A helical minibinder for a Bacteroidota ATP synthase delta subunit

The target is subunit delta of ATP synthase from Bacteroidota, part of the enzyme that makes ATP from an ion gradient. The site is a mostly helical surface on which nonpolar side chains lie among polar and charged ones.

Target sequence: MNESQISVRYAKALFQSAAEQHLLDDVYKDMEVLTSTCKLEDFLYMLVVPTLQPSQKIRLVRGIFEKNISKLSLSMIFLVIKNKRESFLPGIARNFKDLYRKEKGISIASLITAQQVDESEMDGIRKLIKKAYNSEVELTTAVDGDVIGGFILTIEDMRYDASVASNLKKLKKQLLQTSIEK

Starting binder: GLEEAMDAFIRMAILVILIKLYLMQQGPNGKNFKEVEKALKKARKELKKLFKRYAKALKKEKKKKDDDDDDDDD

In silico complex, binder last:
């Protein structure tokens, strides 16, 4: 069974349990914590070290998460480690958040710029995306100096790559055209 | 022994991970950010030392087991 199928199965099981217990919002926050932790090289290394037994990996996870996430989320992580599938934890968190966003009607957007965008421009971009996709928007931003004189905006499966200083006006026009088609 | 080396390694790994999570939440404008960043650097150095000690203890335990098994064949 490939990686995506296993991660989807764990995420769906967690989603169903969270929905039944009215813990979807809590578990969503827990999956964001898990995602952040899985970005840490030290954490990933500890999970894949073959000389550690499952009980020691569970001790590590308990030490990190017991006071920070719900018992339901912690129990899922313990089950994953017990089944020797800890390498799927990032995928499980990602798939759960996708299920949650679909349930709540939330669109994801990512903006990469050469220079920091001010709050007025951020709010304008959020409003345009919300109107174009008729949904709430999670907008994340990053500054990347390699993006010469422009920006990269990704919304769901669409990517807008503009490398010229007038690019916010172009972006507004492109978003309005996308809204008309949808 | 091996258990003590492993326990020290796991405890330090937990500490390093918790410090990193704290810094992610606070950001560079957090109070004591530079002090905590210095503590993180120190903790990561100690983690590397503890891993080497654990790995050495693990090798010693495996070598001791192999020697005991081989003695009876000759």
């Amino acid at each position: 069974m490939n990686e995506s199928q296993i991660s989807v199965r764990y995420a769906k099981a967690l989603f169903q349990s969270a929905a039944e217990q009215h813990l979807l919002d809590d578990v969503y926050k827990d999956m964001e914590v898990l995602t952040s932790t899985c970005k840490l090289e030290d954490f990933l290394y500890m999970l894949v070290v073959p000389t550690l037994q499952p009980s020691q990996k569970i001790r590590l996870v308990r030490g990190i998460f017991e006071k920070n996430i719900s018992k339901l989320s912690l129990s899922m992580i313990f089950l994953v480690i017990k089944n020797k599938r800890e390498s799927f934890l990032p995928g499980i968190a990602r798939n759960f958040k996708d299920l949650y966003r679909k349930e709540k009607g939330i669109s994801i957007a990512s903006l990469i710029t050469a220079q920091q965008v001010d709050e007025s421009e951020m709010d304008g971009i959020r409003k345009l995306i919300k109107k174009a996709y008729n949904s709430e928007v999670e907008l994340t931003t990053a500054v990347d100096g390699d993006v010469i004189g422009g920006f990269i905006l990704t919304i769901e499966d669409m990517r807008y790559d503009a490398s010229v200083a007038s690019n916010l006006k172009k972006l507004k026009k492109q978003l309005l055209q996308t809204s008309i088609e949808k | 022994g091996l258990e003590e080396a492993m326990d020290a390694f796991i405890r330090m790994a937990i500490l390093v991970i918790l410090i990193k999570l704290y810094l992610m939440q606070q950001g560079p404008n957090g109070k004591n950010f530079k002090e905590v960043e210095k503590a993180l650097k120190k903790a990561r150095k100690e983690l590397k030392k503890l891993f080497k000690r654990y790995a050495k203890a693990l090798k010693k335990e495996k070598k001791k087991k192999d020697d005991d098994d081989d003695d009876d064949d000759d």

The site comprises target S36, T37, D42, F43, Y45, M46, Q56, R59, L60, G63 and I64 in helices, and L40, V49, T51 and L52 in loops. The 74-residue binder meets it mainly through helix 1, with further contacts from helix 2. All structures and binding outcomes here come from a model, and none has been measured.

Each mutant is made from, and compared with, the best design so far, called the working design. Substitutions are always in the binder, and target residues are identified as such.

1. L21->E replaces a helix 1 leucine that rests against target T37 and L40. The model predicts that this greatly weakens the interface, and the working design is unchanged. The mutant has no reliable placement on the target. A likely cause is the cost of stripping water from a carboxylate where no positive partner compensates for it.

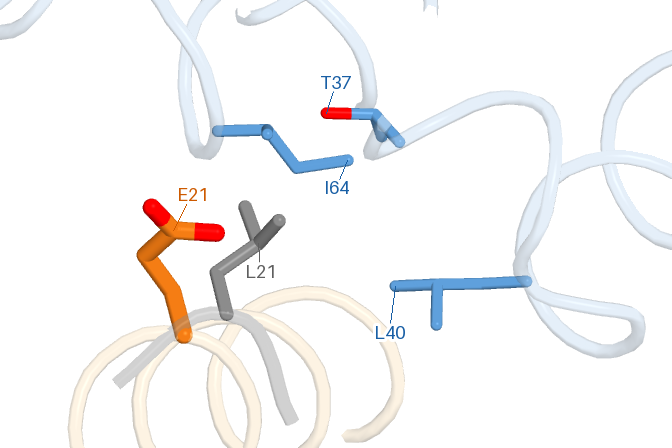
L21->E overlaid on the working design's pose near target T37, L40 and I64, with the old side chain gray, the new one orange and target residues blue. Throughout, dashed lines are the polar contacts of just the one model drawn; the discussion ignores those that don't recur across predictions.

2. M6->E changes a methionine near the start of helix 1 that lies against target Q56. Predicted affinity holds, and the substitution is not adopted. E6 still meets Q56, although binder V16 loses contact with target D42. This polar end of the site apparently accepts a charge without rewarding it.

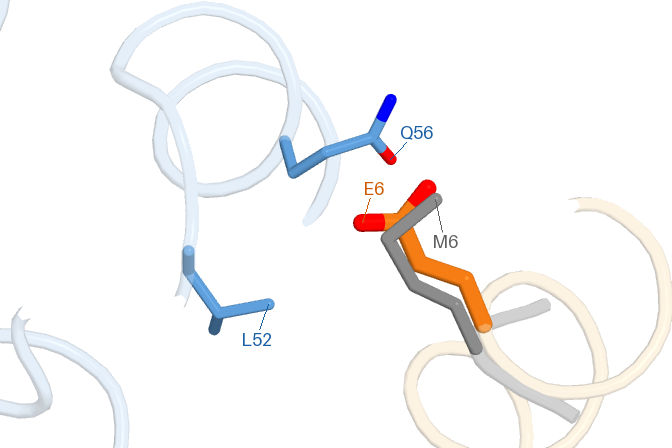
M6->E beside target L52 and Q56.

3. L18->F puts an aromatic ring in place of a helix 1 leucine touching target I64. Once it is introduced, the design is expected to bind more weakly, so L18 stays. No dependable pose emerges. Both side chains are hydrophobic, which suggests that the broad, rigid shape of the ring is the difficulty.

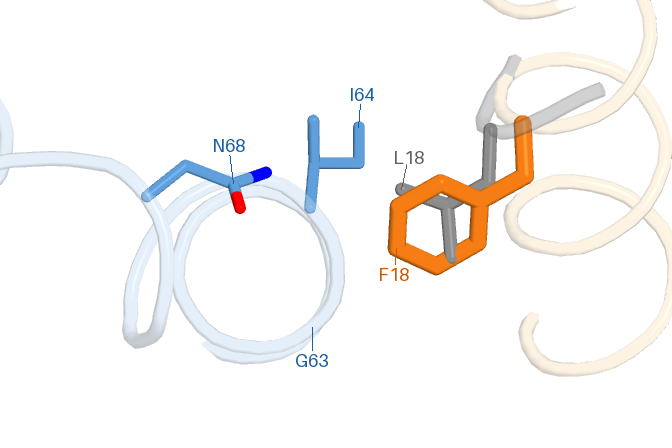
L18->F near target G63, I64 and N68.

4. A13->E and L18->Y alter two helix 1 residues, which contact target M46 and I64, respectively. For predicted binding the pair is very harmful, and it is discarded. The model cannot place the mutant with confidence. Glutamate may crowd M46 and bury a charge, while tyrosine may share the difficulty of phenylalanine in mutant 3. Their contributions cannot be separated.

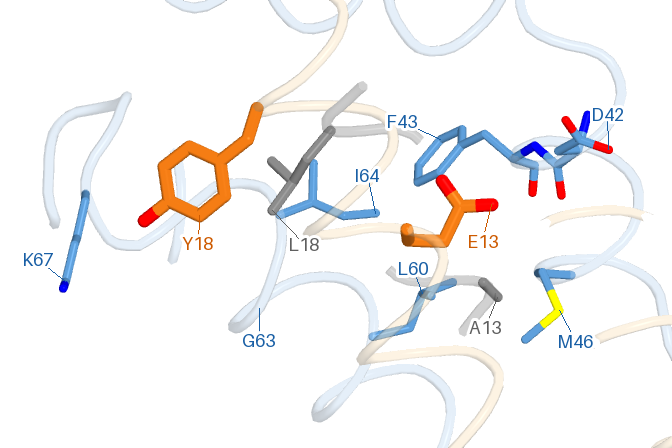
A13->E and L18->Y overlaid on the working design's pose, with target residues including M46, L60 and I64.

5. D7->H replaces the helix 1 aspartate that forms a salt bridge with target R59. The modelled interaction loses much of its strength against the working design, which is retained. The binding pose becomes uncertain. Histidine cannot supply the negative charge, so the ion pair probably helps anchor this end of the helix.

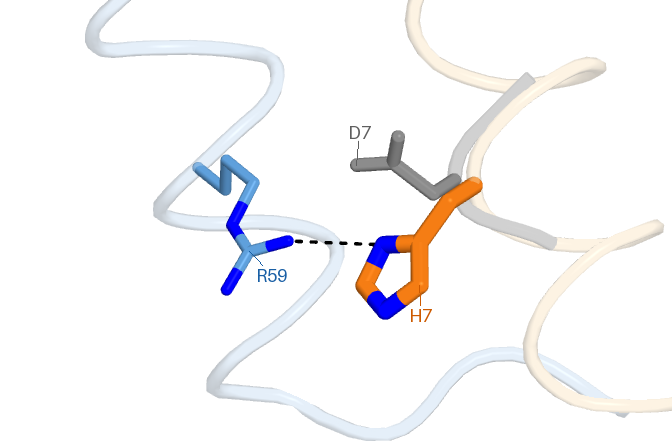
D7->H beside target R59.

6. R11->Y changes a helix 1 arginine close to the like charge of target R59. It is paired with Y54->Q in helix 2, where the tyrosine lies against target T51 and L52 and hydrogen bonds to the T51 side chain and backbone. The model predicts a much weaker interface, and neither substitution is kept. No trustworthy pose is found. Any relief of repulsion may be outweighed by added bulk at 11 or by loss of the ring at 54.

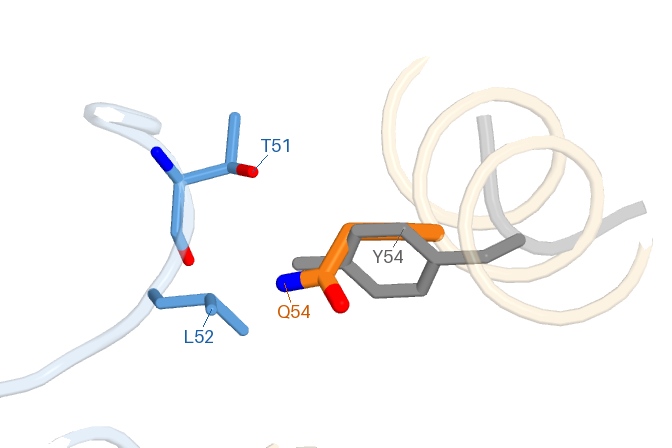
Y54->Q overlaid on the working design's pose beside target T51 and L52.

7. K31->A shortens a binder loop lysine that has no persistent contact with the target. Computed affinity stays about the same, and the working design keeps K31. Alanine makes no steady contact either, consistent with a position outside the interface.

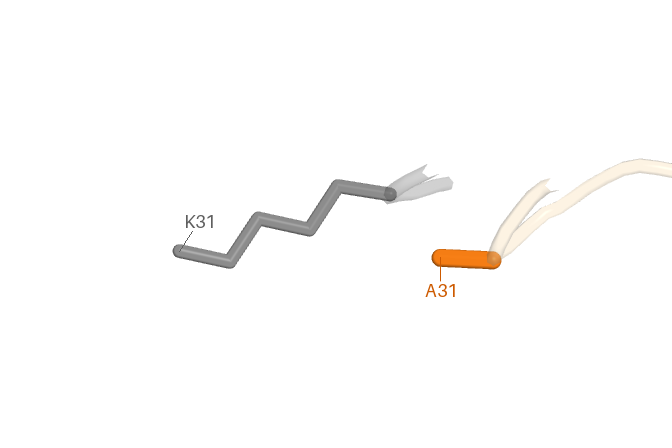
K31->A, with no target residue near enough to be drawn.

8. I17->Y enlarges a helix 1 residue seated among target D42, F43 and I64. With this substitution the design is predicted to be a far weaker binder, and I17 is retained. The mutant settles into no convincing pose. The space probably suits a compact hydrophobic side chain and cannot take a long ring tipped with a hydroxyl.

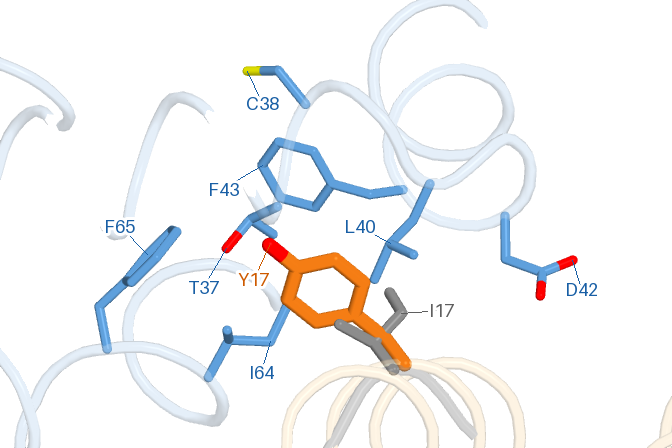
I17->Y overlaid on the working design's pose, with target residues including D42, F43 and I64.

9. M6->T places a short, branched residue at the helix 1 position facing target Q56. The substitution is beneficial for predicted binding, and this mutant becomes the working design. T6 keeps the Q56 contact, and binder I10 now reaches target L60. Since the longer glutamate brought no gain, a shorter side chain may let the helix settle closer.

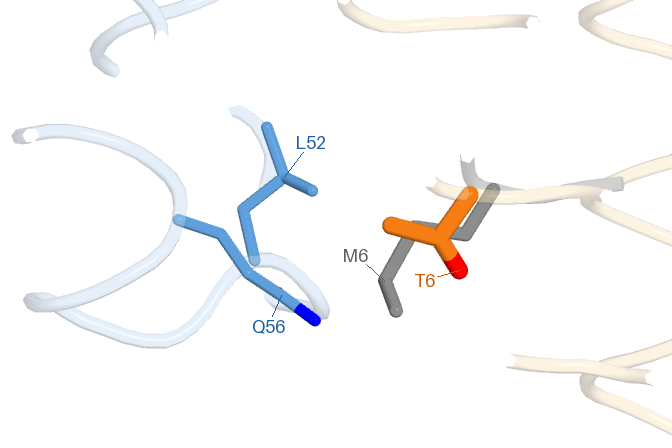
M6->T beside target L52 and Q56.

10. L18->R replaces the helix 1 leucine against target I64, and Y54->H replaces the helix 2 tyrosine that hydrogen bonds to target T51 and touches L52. The computed interaction gains strength over the working design, and both substitutions are carried forward. R18 only grazes target G63, while H54 lies against T51 and keeps a hydrogen bond, though not the one to its backbone. Binder F9 and I10 gain contact with target L52, and binder K20 fits closer to target D42. The smaller ring may make room at L52, and flexible arginine can turn toward solvent, but neither change is tested alone.

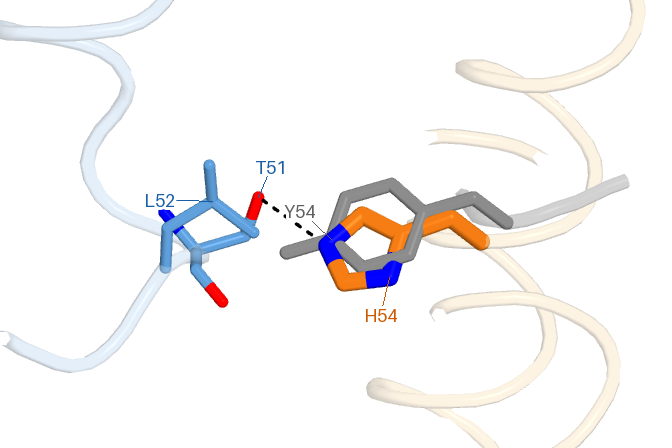
Y54->H beside target T51 and L52.

11. L21->S and H54->T shorten the helix 1 leucine on target T37 and L40 and the helix 2 histidine bonded to target T51. The model predicts that they weaken the interface severely, and both are dropped. S21 just brushes L40, and T54 hardly reaches T51, with no hydrogen bond. Both side chains seem too short for their partners, although the share of each in the loss is unknown.

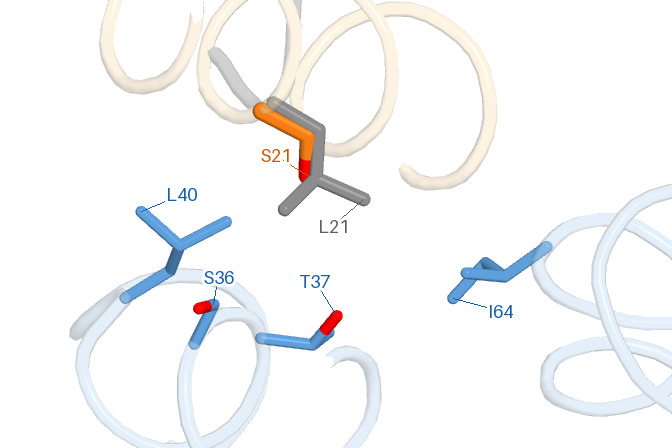
L21->S near target S36, T37, L40 and I64.

12. R11->S and A13->V change two helix 1 residues, one in marginal contact with target R59 and the other against target M46. Predicted affinity decreases, so the working design stands. S11 hydrogen bonds to R59, and V13 touches target L60 as well as M46. However, binder F9 loses target L52, and binder V16 and I17 lose target D42. Valine may prop the helix away from the surface, though serine cannot be ruled out as the cause.

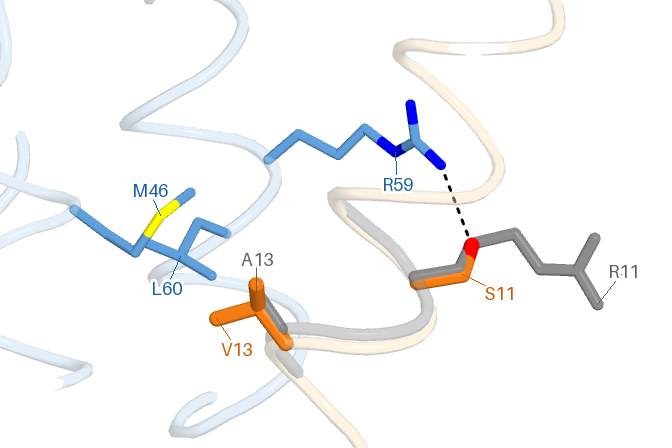
A13->V and R11->S with target M46, R59 and L60.

13. D7->N and L21->F alter the helix 1 salt bridge to target R59 and the leucine on target T37 and L40. Together they give a weaker binder in the model and are not kept. N7 retains a hydrogen bond to R59 without the charge pairing. F21 contacts target V33, T37 and I64 but leaves L40, which binder M24 also loses, and binder K20 fits less closely against target D42. Either the missing charge or the rearrangement around the ring could account for the decline.

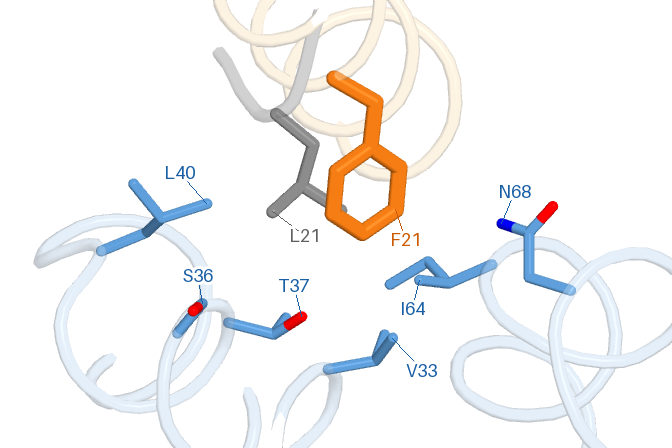
L21->F with target residues including V33, T37, L40 and I64.

14. T6->Q lengthens a helix 1 residue now in light contact with target L52 and Q56, and R44->T replaces a helix 2 arginine that forms salt bridges with target E41 and D42. The pair is harmful to predicted binding and is set aside. Q6 hydrogen bonds to Q56 and the backbone of target T51, but T44 has no lasting target contact. Binder F9, I10 and V16 lose target L52, L60 and D42, respectively. The new hydrogen bonds apparently do not repay the lost ion pairs and packing.

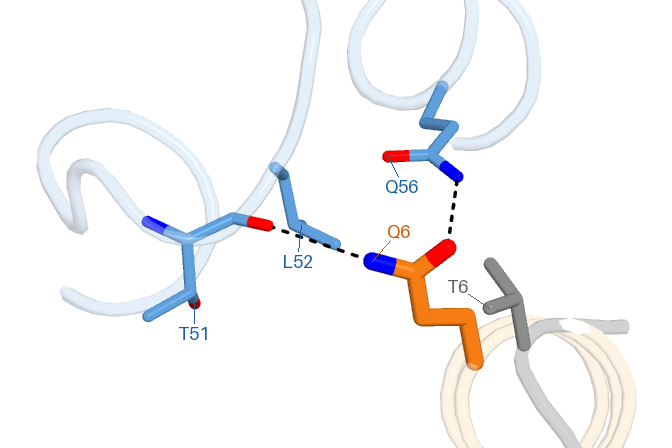
T6->Q near target T51, L52 and Q56.

15. F51->H and L58->V change two helix 2 residues, the first against target Y45 and V49 and the second against target T51. The predicted interaction is stronger than that of the working design, which this mutant replaces. H51 stays against Y45 and adds a hydrogen bond to it, V58 still touches T51, and binder F9 takes up contact with V49. A polar ring plausibly suits the tyrosine, but the gain can be assigned only to the pair.

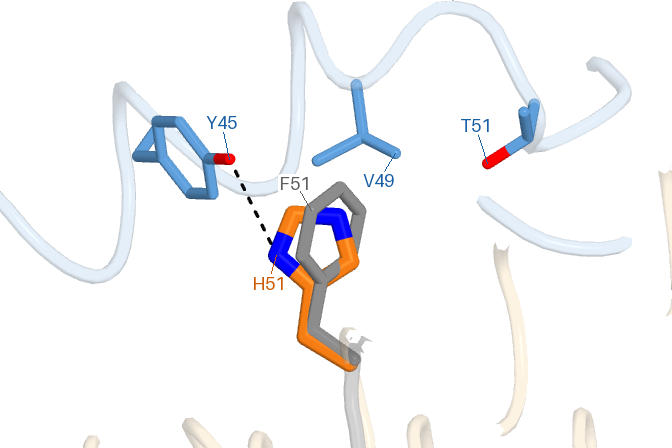
F51->H with target Y45, V49 and T51.

16. I10->P replaces a helix 1 isoleucine touching target L52, Q56, R59 and L60, and H51->Q replaces the helix 2 histidine bonded to target Y45. The model predicts a drastically weakened interface, and neither is adopted. The mutant cannot be positioned reliably. Proline lacks the backbone NH that a helix needs and removes a well-connected side chain, making it the likelier cause, though loss of the ring at 51 may contribute.

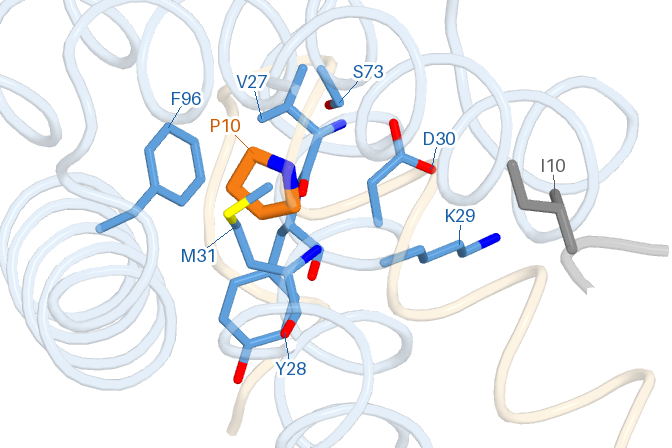
I10->P overlaid on the working design's pose, with target residues including V27, Y28, K29, D30 and M31.

17. I17->T puts a smaller, more polar residue at the helix 1 position among target D42, F43 and I64. Modelled affinity decreases, and I17 remains. T17 still touches F43 and I64 but not D42, while binder F9 loses target V49 and binder H51 loses its hydrogen bond to target Y45. Taken with mutant 8, this suggests a space that threonine underfills and tyrosine overfills.

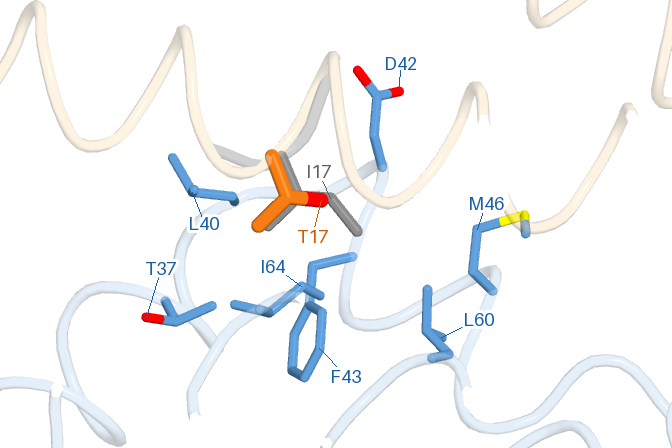
I17->T with target residues including D42, F43 and I64.

18. F9->W enlarges the helix 1 ring that lies against target M46, V49 and L52. The design is predicted to become neither a tighter nor a weaker binder, and F9 is kept. W9 exchanges V49 for target Y45, and binder L47 gains target D42. Meanwhile, binder I10 loses target L52 and R59, and binder V16 loses D42. The gains and losses appear to cancel.

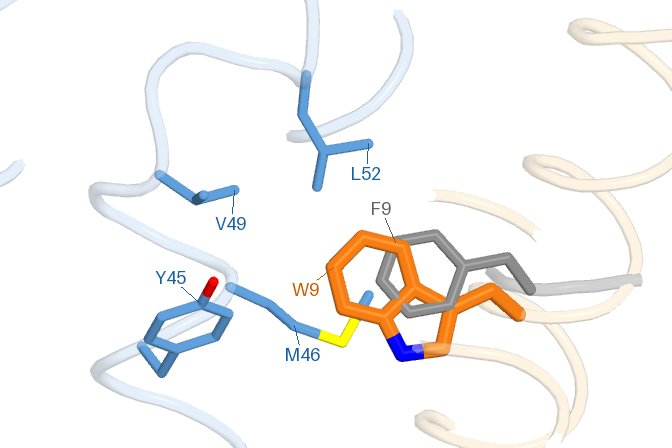
F9->W with target Y45, M46, V49 and L52.

The best design overall is mutant 15, which carries M6->T, L18->R, F51->H, Y54->H and L58->V. It is predicted to bind far better than the starting design, and its interface is modelled with confidence.

Final binder: GLEEATDAFIRMAILVIRIKLYLMQQGPNGKNFKEVEKALKKARKELKKLHKRHAKAVKKEKKKKDDDDDDDDD

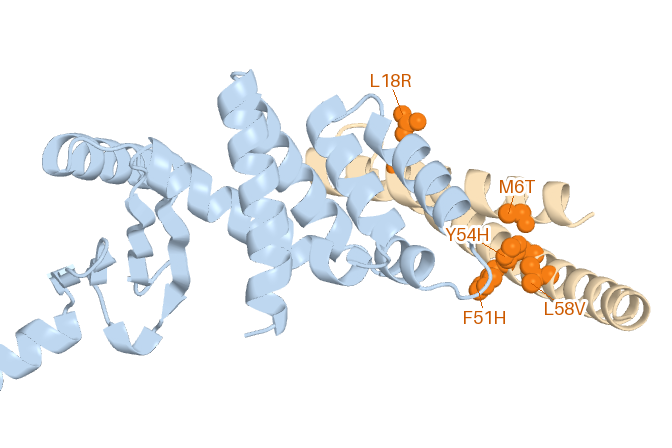
The final complex, with the target pale blue, the binder pale orange and side chains that differ from the start shown as orange spheres.

For this target, the predictions favor a closely fitted hydrophobic face on binder helix 1. It needs a compact nonpolar residue such as I17 against target F43 and I64, and L21 against target T37 and L40. Binder F9, I10, A13 and I14 cover target M46, L52 and L60, with room for either phenylalanine or tryptophan at 9. Opposite charges flank this face: binder D7 pairs with target R59, and binder K20 and R44 pair with target D42.

At the margins, the predictions favor a short threonine at binder position 6 and histidines at 51 and 54 that hydrogen bond to target Y45 and T51. The histidines arrived alongside V58 and R18, respectively, so their individual value is uncertain. The clearest things to avoid are a negative charge at binder position 21, histidine in place of D7, a larger or more polar residue at 17, and an aromatic ring at 18. Paired substitutions also argue against enlarging A13, shortening L21 or H54, removing R44 and placing proline within helix 1. New hydrogen bonds that come at the expense of existing packing or salt bridges are not expected to improve binding.